# Mutating a minibinder against a nucleotidyltransferase domain

The surface covered by this binder is a patch of aromatic and aliphatic side chains on a helix, bordered by an arginine, an exposed strand edge and loops bearing charged residues. It belongs to a polymerase beta nucleotidyltransferase domain-containing protein from unclassified Chloroflexota.

Target sequence: MTADRDWLRRFCYNLCMELSEEQRQKLRELGEKFDLELVLLYGSRIKGTSHEGSDVDIAVFTKKPIDFRTFLSLYSALSEVLAPLEGELDLVDLRGKDPLFLYQIFANSWLLYGDPTAYNEFRAFAFRNYFDSRDIFRLEKILVHRYQEYLNKTYAR

Starting minibinder, 82 residues: GPNPGLRLRFLEDENGYTWYLDLYVRPSEDGKEIEASAYIHRKGPGEPDYPYDPFAEATIYSADVDDIADRIEALMNDSVAQ

The two are predicted to dock like this:
Amino acid sequence: MTADRDWLRRFCYNLCMELSEEQRQKLRELGEKFDLELVLLYGSRIKGTSHEGSDVDIAVFTKKPIDFRTFLSLYSALSEVLAPLEGELDLVDLRGKDPLFLYQIFANSWLLYGDPTAYNEFRAFAFRNYFDSRDIFRLEKILVHRYQEYLNKTYAR
Amino acid sequence: GPNPGLRLRFLEDENGYTWYLDLYVRPSEDGKEIEASAYIHRKGPGEPDYPYDPFAEATIYSADVDDIADRIEALMNDSVAQ
Repeated sequence: MTADRDWLRRFCYNLCMELSEEQRQKLRELGEKFDLELVLLYGSRIKGTSHEGSDVDIAVFTKKPIDFRTFLSLYSALSEVLAPLEGELDLVDLRGKDPLFLYQIFANSWLLYGDPTAYNEFRAFAFRNYFDSRDIFRLEKILVHRYQEYLNKTYAR
Repeated sequence: GPNPGLRLRFLEDENGYTWYLDLYVRPSEDGKEIEASAYIHRKGPGEPDYPYDPFAEATIYSADVDDIADRIEALMNDSVAQ
């Protein structure tokens, strides 16, 4: 038994509590259509303290930079797929976000779509990048440079 | 400021200014439309990042994402033309 199988089983269990198989299939199709690397659920719904009107907080990590027209189309498509959750969809593209925000997302999120190995690699990078950023003098310029290189190496070609 | 859904650097102009779009999307209050809040930022060399007063802004309500996109593009173009 591998860590990938064990991880998948846990994530599949969580998805069964939130998403139907039809929604999961539609989400996979959407991820392929928009060439997404990751789709993450975060925020109050993963903390188990959801309230009436709780947002459906979705983060995406795209394989290539996307423009605002593609972002709007993605929002519309995700809103349709996730409508049964009955919350206001909030969508964020993780490209170009600051290290603290990335750390917070990857620390407390569920993987809805994407390769679990890639997810864990991005999560490890986000943690290292954030902790390296705590030396403000030295790291502001380094972090912008490192993060842009990471995105370019992974997605910008 | 909050984290926009999309932050896009869309132009570096001939005067050395860098132009950004911050885009937030949510459902309208009645759920029938998309509420898109677009903020245009211009940053010059050496200007602080802390003041997040936008150069221009618009809130757009429409059920048609292509209509929203066209109006955002107009805002971007009009802003740079100033």

The binder lays its strands and helix against target residues F68, R69, F71, L72 and Y75, and its first strand meets the target backbone at D93. All structures and effects on binding described here are computed, not measured. Each step makes one mutation in the baseline, the best design up to that point.

## Step 1: A69Y

Binder A69, on the helix, rests against target F68 and R69. Replacing it with tyrosine is computed to be strongly unfavorable, and the starting design remains the baseline. The variant cannot be placed reliably on the target. A rigid aromatic ring probably does not fit where the methyl group sits.

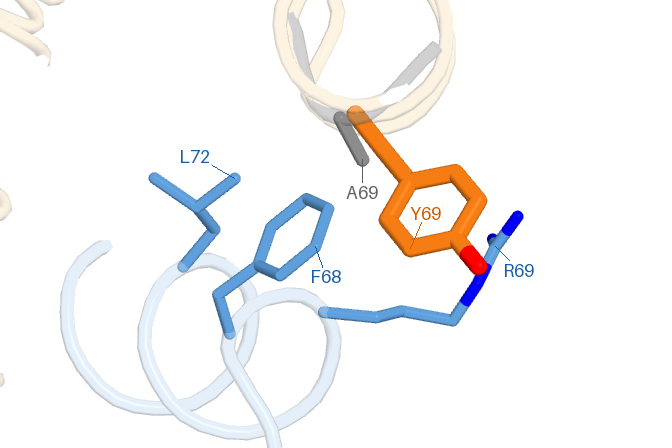
A69Y beside target F68, R69 and L72, with the old side chain gray, the new one orange and target residues blue. Throughout, dashed lines are the polar contacts of just the one model drawn; the text goes by what most predictions agree on, which may be fewer bonds.

## Step 2: L6G

L6, on the binder's first strand, touches target F68, F71 and D93. Removing its side chain is computed to be highly unfavorable, so leucine stays. No dependable binding geometry emerges. Glycine gives up nonpolar packing and makes a strand more flexible, and either effect could be responsible.

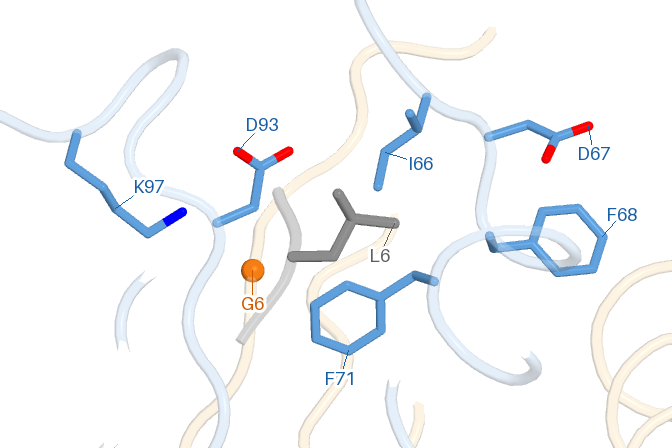
L6G laid onto the earlier design's pose, near target F68, F71 and D93.

## Step 3: A69E

Glutamate puts a negative charge in place of binder A69, next to target F68 and R69. The mutation is computed to be unfavorable and is set aside.

The glutamate keeps both neighbors and forms a salt bridge with target R69, but binder D70 loses its own bridge to that arginine. With binder D70 and E73 already nearby, another carboxylate may simply compete for the same positive charge.

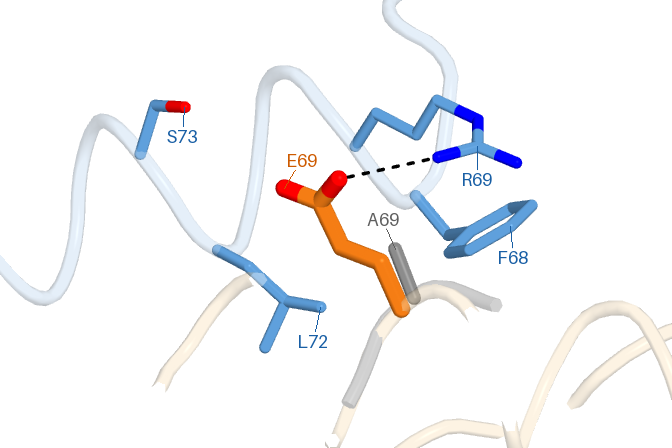
A69E with target F68, R69, L72 and S73.

## Step 4: V25A

On the binder's second strand, V25 lies against target F71 and Y75. Trimming it to alanine is computed to be very unfavorable, and valine is retained. Alanine still reaches target Y75 but loses F71, which probably leaves a gap in the hydrophobic packing.

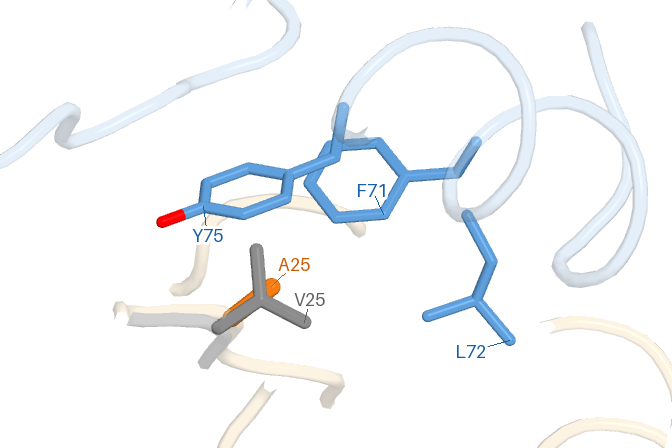
V25A with target F71, L72 and Y75.

## Step 5: V25F

Phenylalanine brings a ring to the same binder position, where valine meets target F71 and Y75. This substitution is computed to be strongly unfavorable, leaving the baseline unchanged. The modelled complex has no well-defined arrangement. Although aromatic rings often pack well together, the space here may be too small for another.

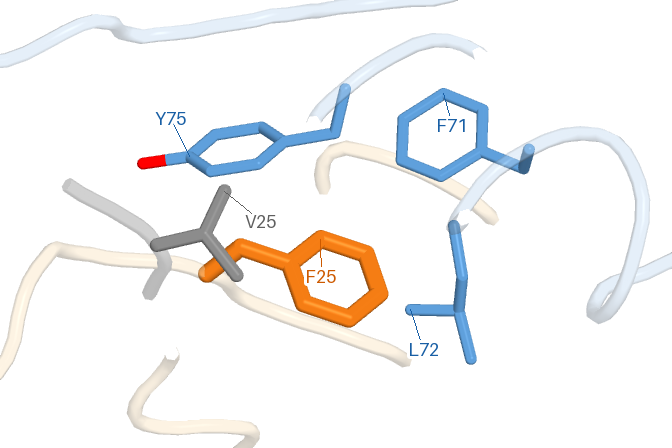
V25F beside target F71, L72 and Y75.

## Step 6: V25M

Methionine offers a flexible, unbranched alternative to binder V25 against target F71 and Y75. Its effect is computed to be unfavorable by a wide margin, so valine again stays.

Methionine touches target F71, L72 and Y75, so the contacts alone do not explain the loss. Taken together, the substitutions here suggest a need for valine's particular size and its β-branched shape, which also suits a strand.

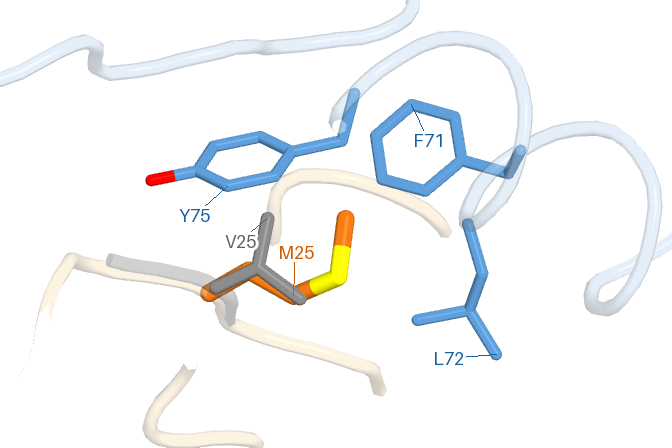
V25M near target F71, L72 and Y75.

## Step 7: A69Q

Binder A69, in contact with target F68 and R69, now becomes glutamine. The change is computed to be favorable, and A69Q enters the baseline.

Glutamine hydrogen-bonds to the backbone of target R69 and to S73, and lies along R69 and L72 while giving up the contact with F68. Binder V25 also gains contact with target L72. Glutamine is more flexible than tyrosine and, unlike the similarly sized glutamate, is neutral and can donate hydrogen bonds. It probably satisfies polar groups on the target helix without competing with the neighboring acids.

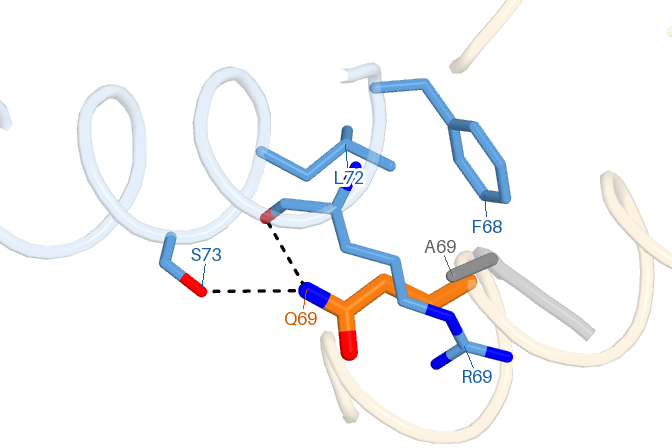
A69Q among target F68, R69, L72 and S73.

## Step 8: G5H

G5, on the binder's first strand, makes a main-chain hydrogen bond with the backbone of target D93. Histidine at this position is computed to be highly unfavorable relative to the A69Q baseline and is discarded. The binder's placement becomes uncertain. A likely explanation is that the backbones can approach closely here because glycine has no side chain in the way.

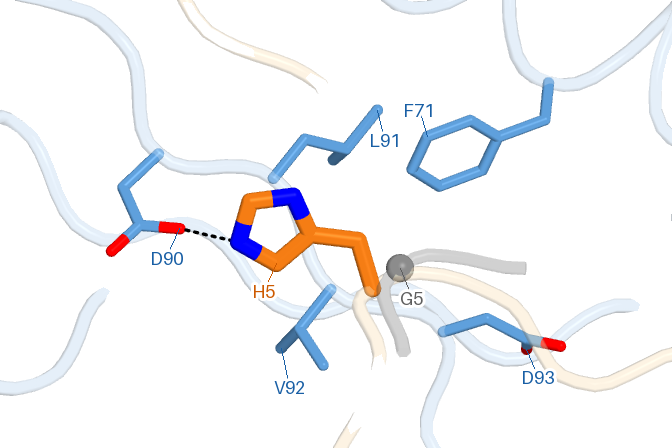
G5H with target F71 and the stretch from D90 to D93.

## Step 9: L21F

Binder L21, on the second strand, leans on target F68. Exchanging it for phenylalanine is computed to be very unfavorable, and leucine is kept. The new ring also touches target F68, so the contacts offer no explanation. Its greater bulk might strain the surrounding packing.

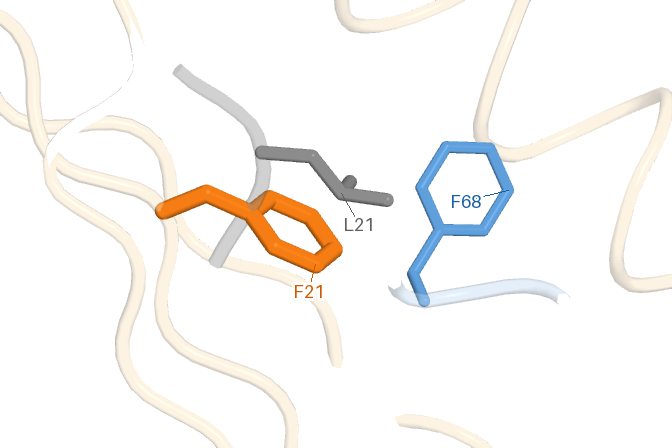
L21F next to target F68.

## Step 10: N3Q

N3 sits in a loop near the binder's amino terminus and touches target F101. Lengthening it to glutamine is computed to be roughly neutral, so the baseline keeps asparagine. Glutamine retains target F101, reaches K97 and hydrogen-bonds to D98. In a loop, such gains may be offset by the cost of ordering a longer side chain and displacing water.

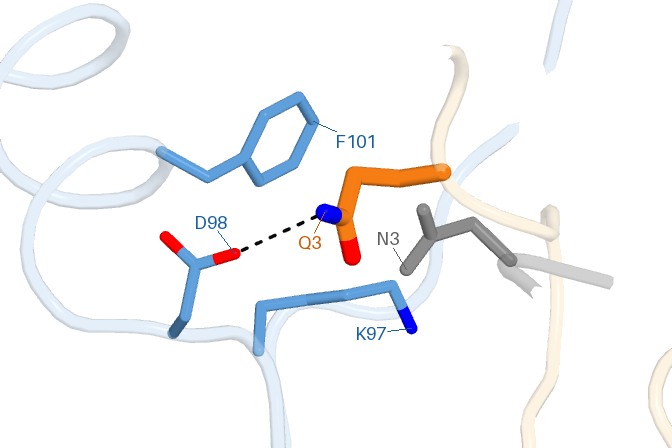
N3Q with target K97, D98 and F101.

## Step 11: M76N

M76, on the binder's helix, is another neighbor of target F68. Mutation to asparagine is computed to be strongly unfavorable, and methionine remains. The prediction settles on no trustworthy complex. A short, polar amide is probably a poor substitute for a long, nonpolar side chain covering a phenyl ring.

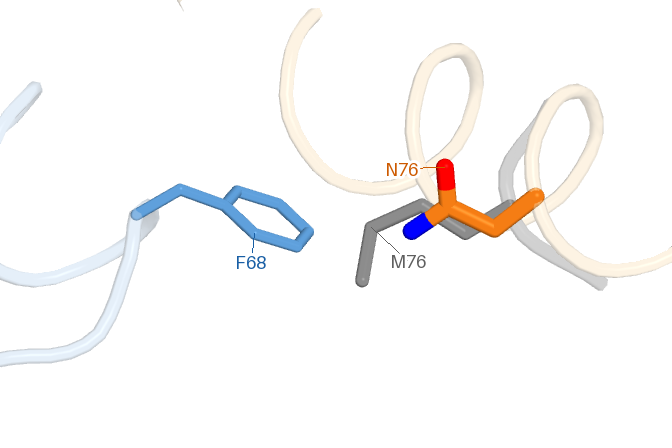
M76N beside target F68.

## Step 12: L8E

In the baseline, L8 on the binder's first strand touches target D67. Glutamate in its place is computed to be favorable, and the baseline now carries both L8E and A69Q.

The glutamate stays against target D67 and adds a hydrogen bond to the backbone of F68. Neighboring acids might be expected to repel, but backbone NH groups at the start of a helix often lack partners and readily bind a carboxylate. Target F68 occupies such a position, and this interaction plausibly outweighs the repulsion.

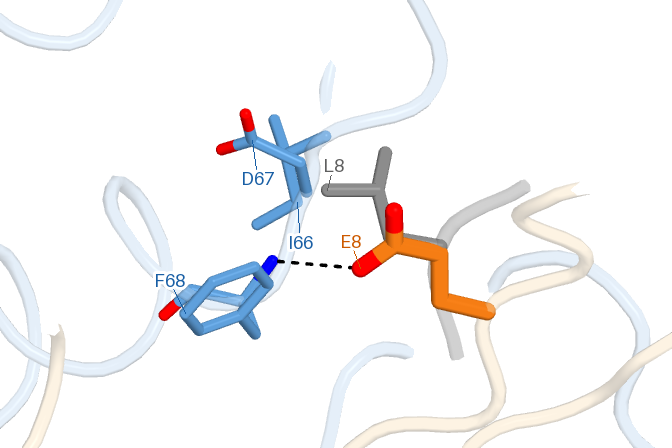
L8E with target I66, D67 and F68.

## Step 13: E73V

E73, on the binder's helix, forms a salt bridge with target R69. Substituting valine is computed to be unfavorable, and the mutation is not kept.

Valine trades the bridge for contact with target F68. Binder Q69 also picks up F68 but loses target L72 and its hydrogen bond to S73, while binder V25 loses L72 as well. The added nonpolar contact apparently cannot repay the lost charge pair and the accompanying rearrangement.

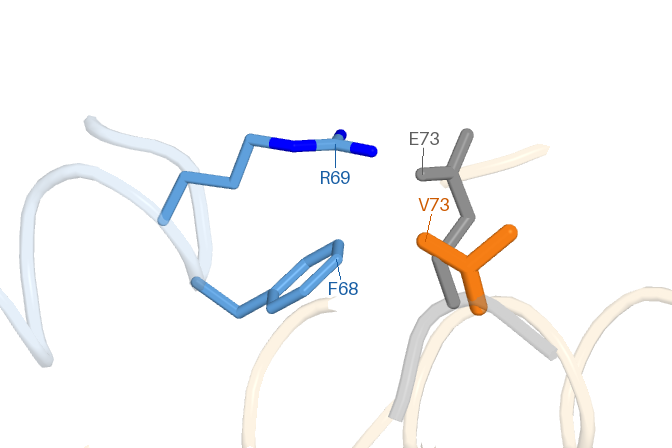
E73V near target F68 and R69.

## Step 14: D70W

Binder D70, on the same helix, also pairs with target R69. Tryptophan here is computed to make little difference, and aspartate stays in the baseline. The indole finds no lasting partner on the target. The position probably faces enough solvent to accommodate a large ring, and its salt bridge seems to contribute little.

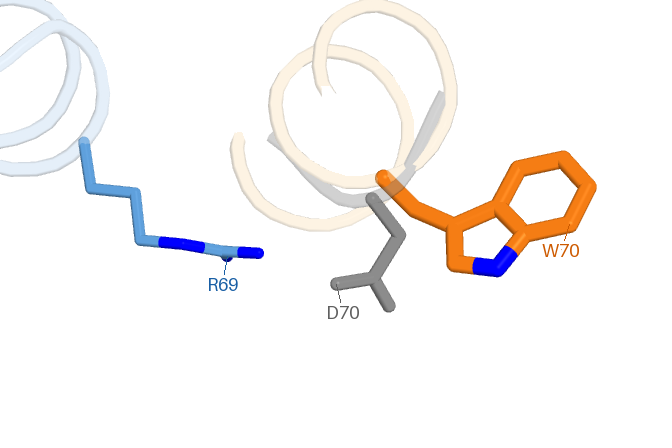
D70W with target R69.

## Step 15: D70V

Valine replaces binder D70, the partner of target R69, with a small nonpolar group. The result is computed to be essentially neutral, and the baseline is unchanged.

Valine makes no persistent contact with the target. Binder Q69 gains target F68 while losing L72 and the hydrogen bond to S73. The same shift accompanies E73V, which suggests that the penalty in that step owes more to its other changes, such as the lost E73 bridge. It also cautions against crediting the benefit of A69Q to the S73 bond alone.

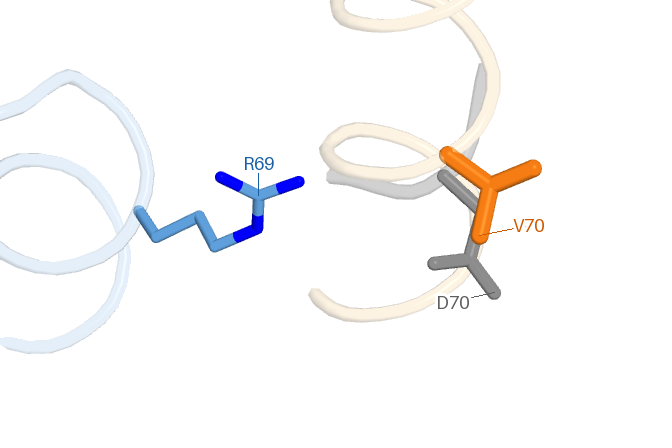
D70V beside target R69.

## Step 16: L6E

Glutamate replaces binder L6, which sits against target F68, F71 and D93. This mutation is computed to be highly unfavorable, and leucine is retained. No convincing bound arrangement is found. Burying a charge among phenyl rings and beside an aspartate is likely to be costly, and the results for both glycine and glutamate point to a need for nonpolar bulk.

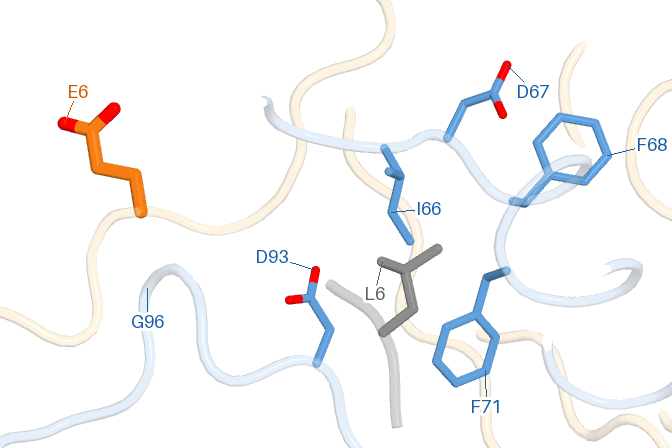
L6E laid onto the earlier design's pose, near target F68, F71 and D93.

## The design with L8E and A69Q

The best design carries L8E and A69Q. It is computed to be far more favorable than the starting design, and its interface is predicted with confidence.

Final sequence: GPNPGLRERFLEDENGYTWYLDLYVRPSEDGKEIEASAYIHRKGPGEPDYPYDPFAEATIYSADVDDIQDRIEALMNDSVAQ

In this model, binder R26 also forms a salt bridge with target E88, and binder L23 touches target L72 but no longer F71. Neither difference can be assigned to a particular mutation.

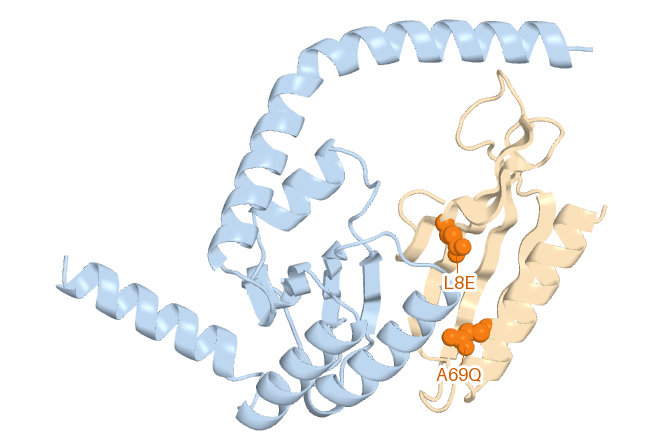
The final complex, with the target pale blue, the binder pale orange and the side chains introduced by L8E and A69Q as orange spheres.

## What this target wants from a binder

The predictions favor a closely fitted nonpolar surface over target F68, F71, L72 and Y75. Among the residues tried, that means leucine at binder positions 6 and 21, valine at 25 and methionine at 76. Binder L23, I34, V65, I68 and I72 complete this surface in the model, although no step tests them. Glycine is preferred to histidine at binder position 5, where the backbones meet.

Around this core, the predictions favor polar side chains matched to specific partners: glutamate at binder position 8 for the backbone of target F68, glutamine at 69 for the backbone of target R69 and its surroundings, and glutamate at 73 for that arginine's charge. Binder positions 3 and 70 tolerate the substitutions tried, with no predicted gain.

The computed results argue against shrinking or enlarging the core side chains tested, making them polar, placing a ring or another acid at binder position 69, and replacing the acid at 73 with valine. Additional contacts alone do not ensure better predicted binding, as V25M and N3Q show.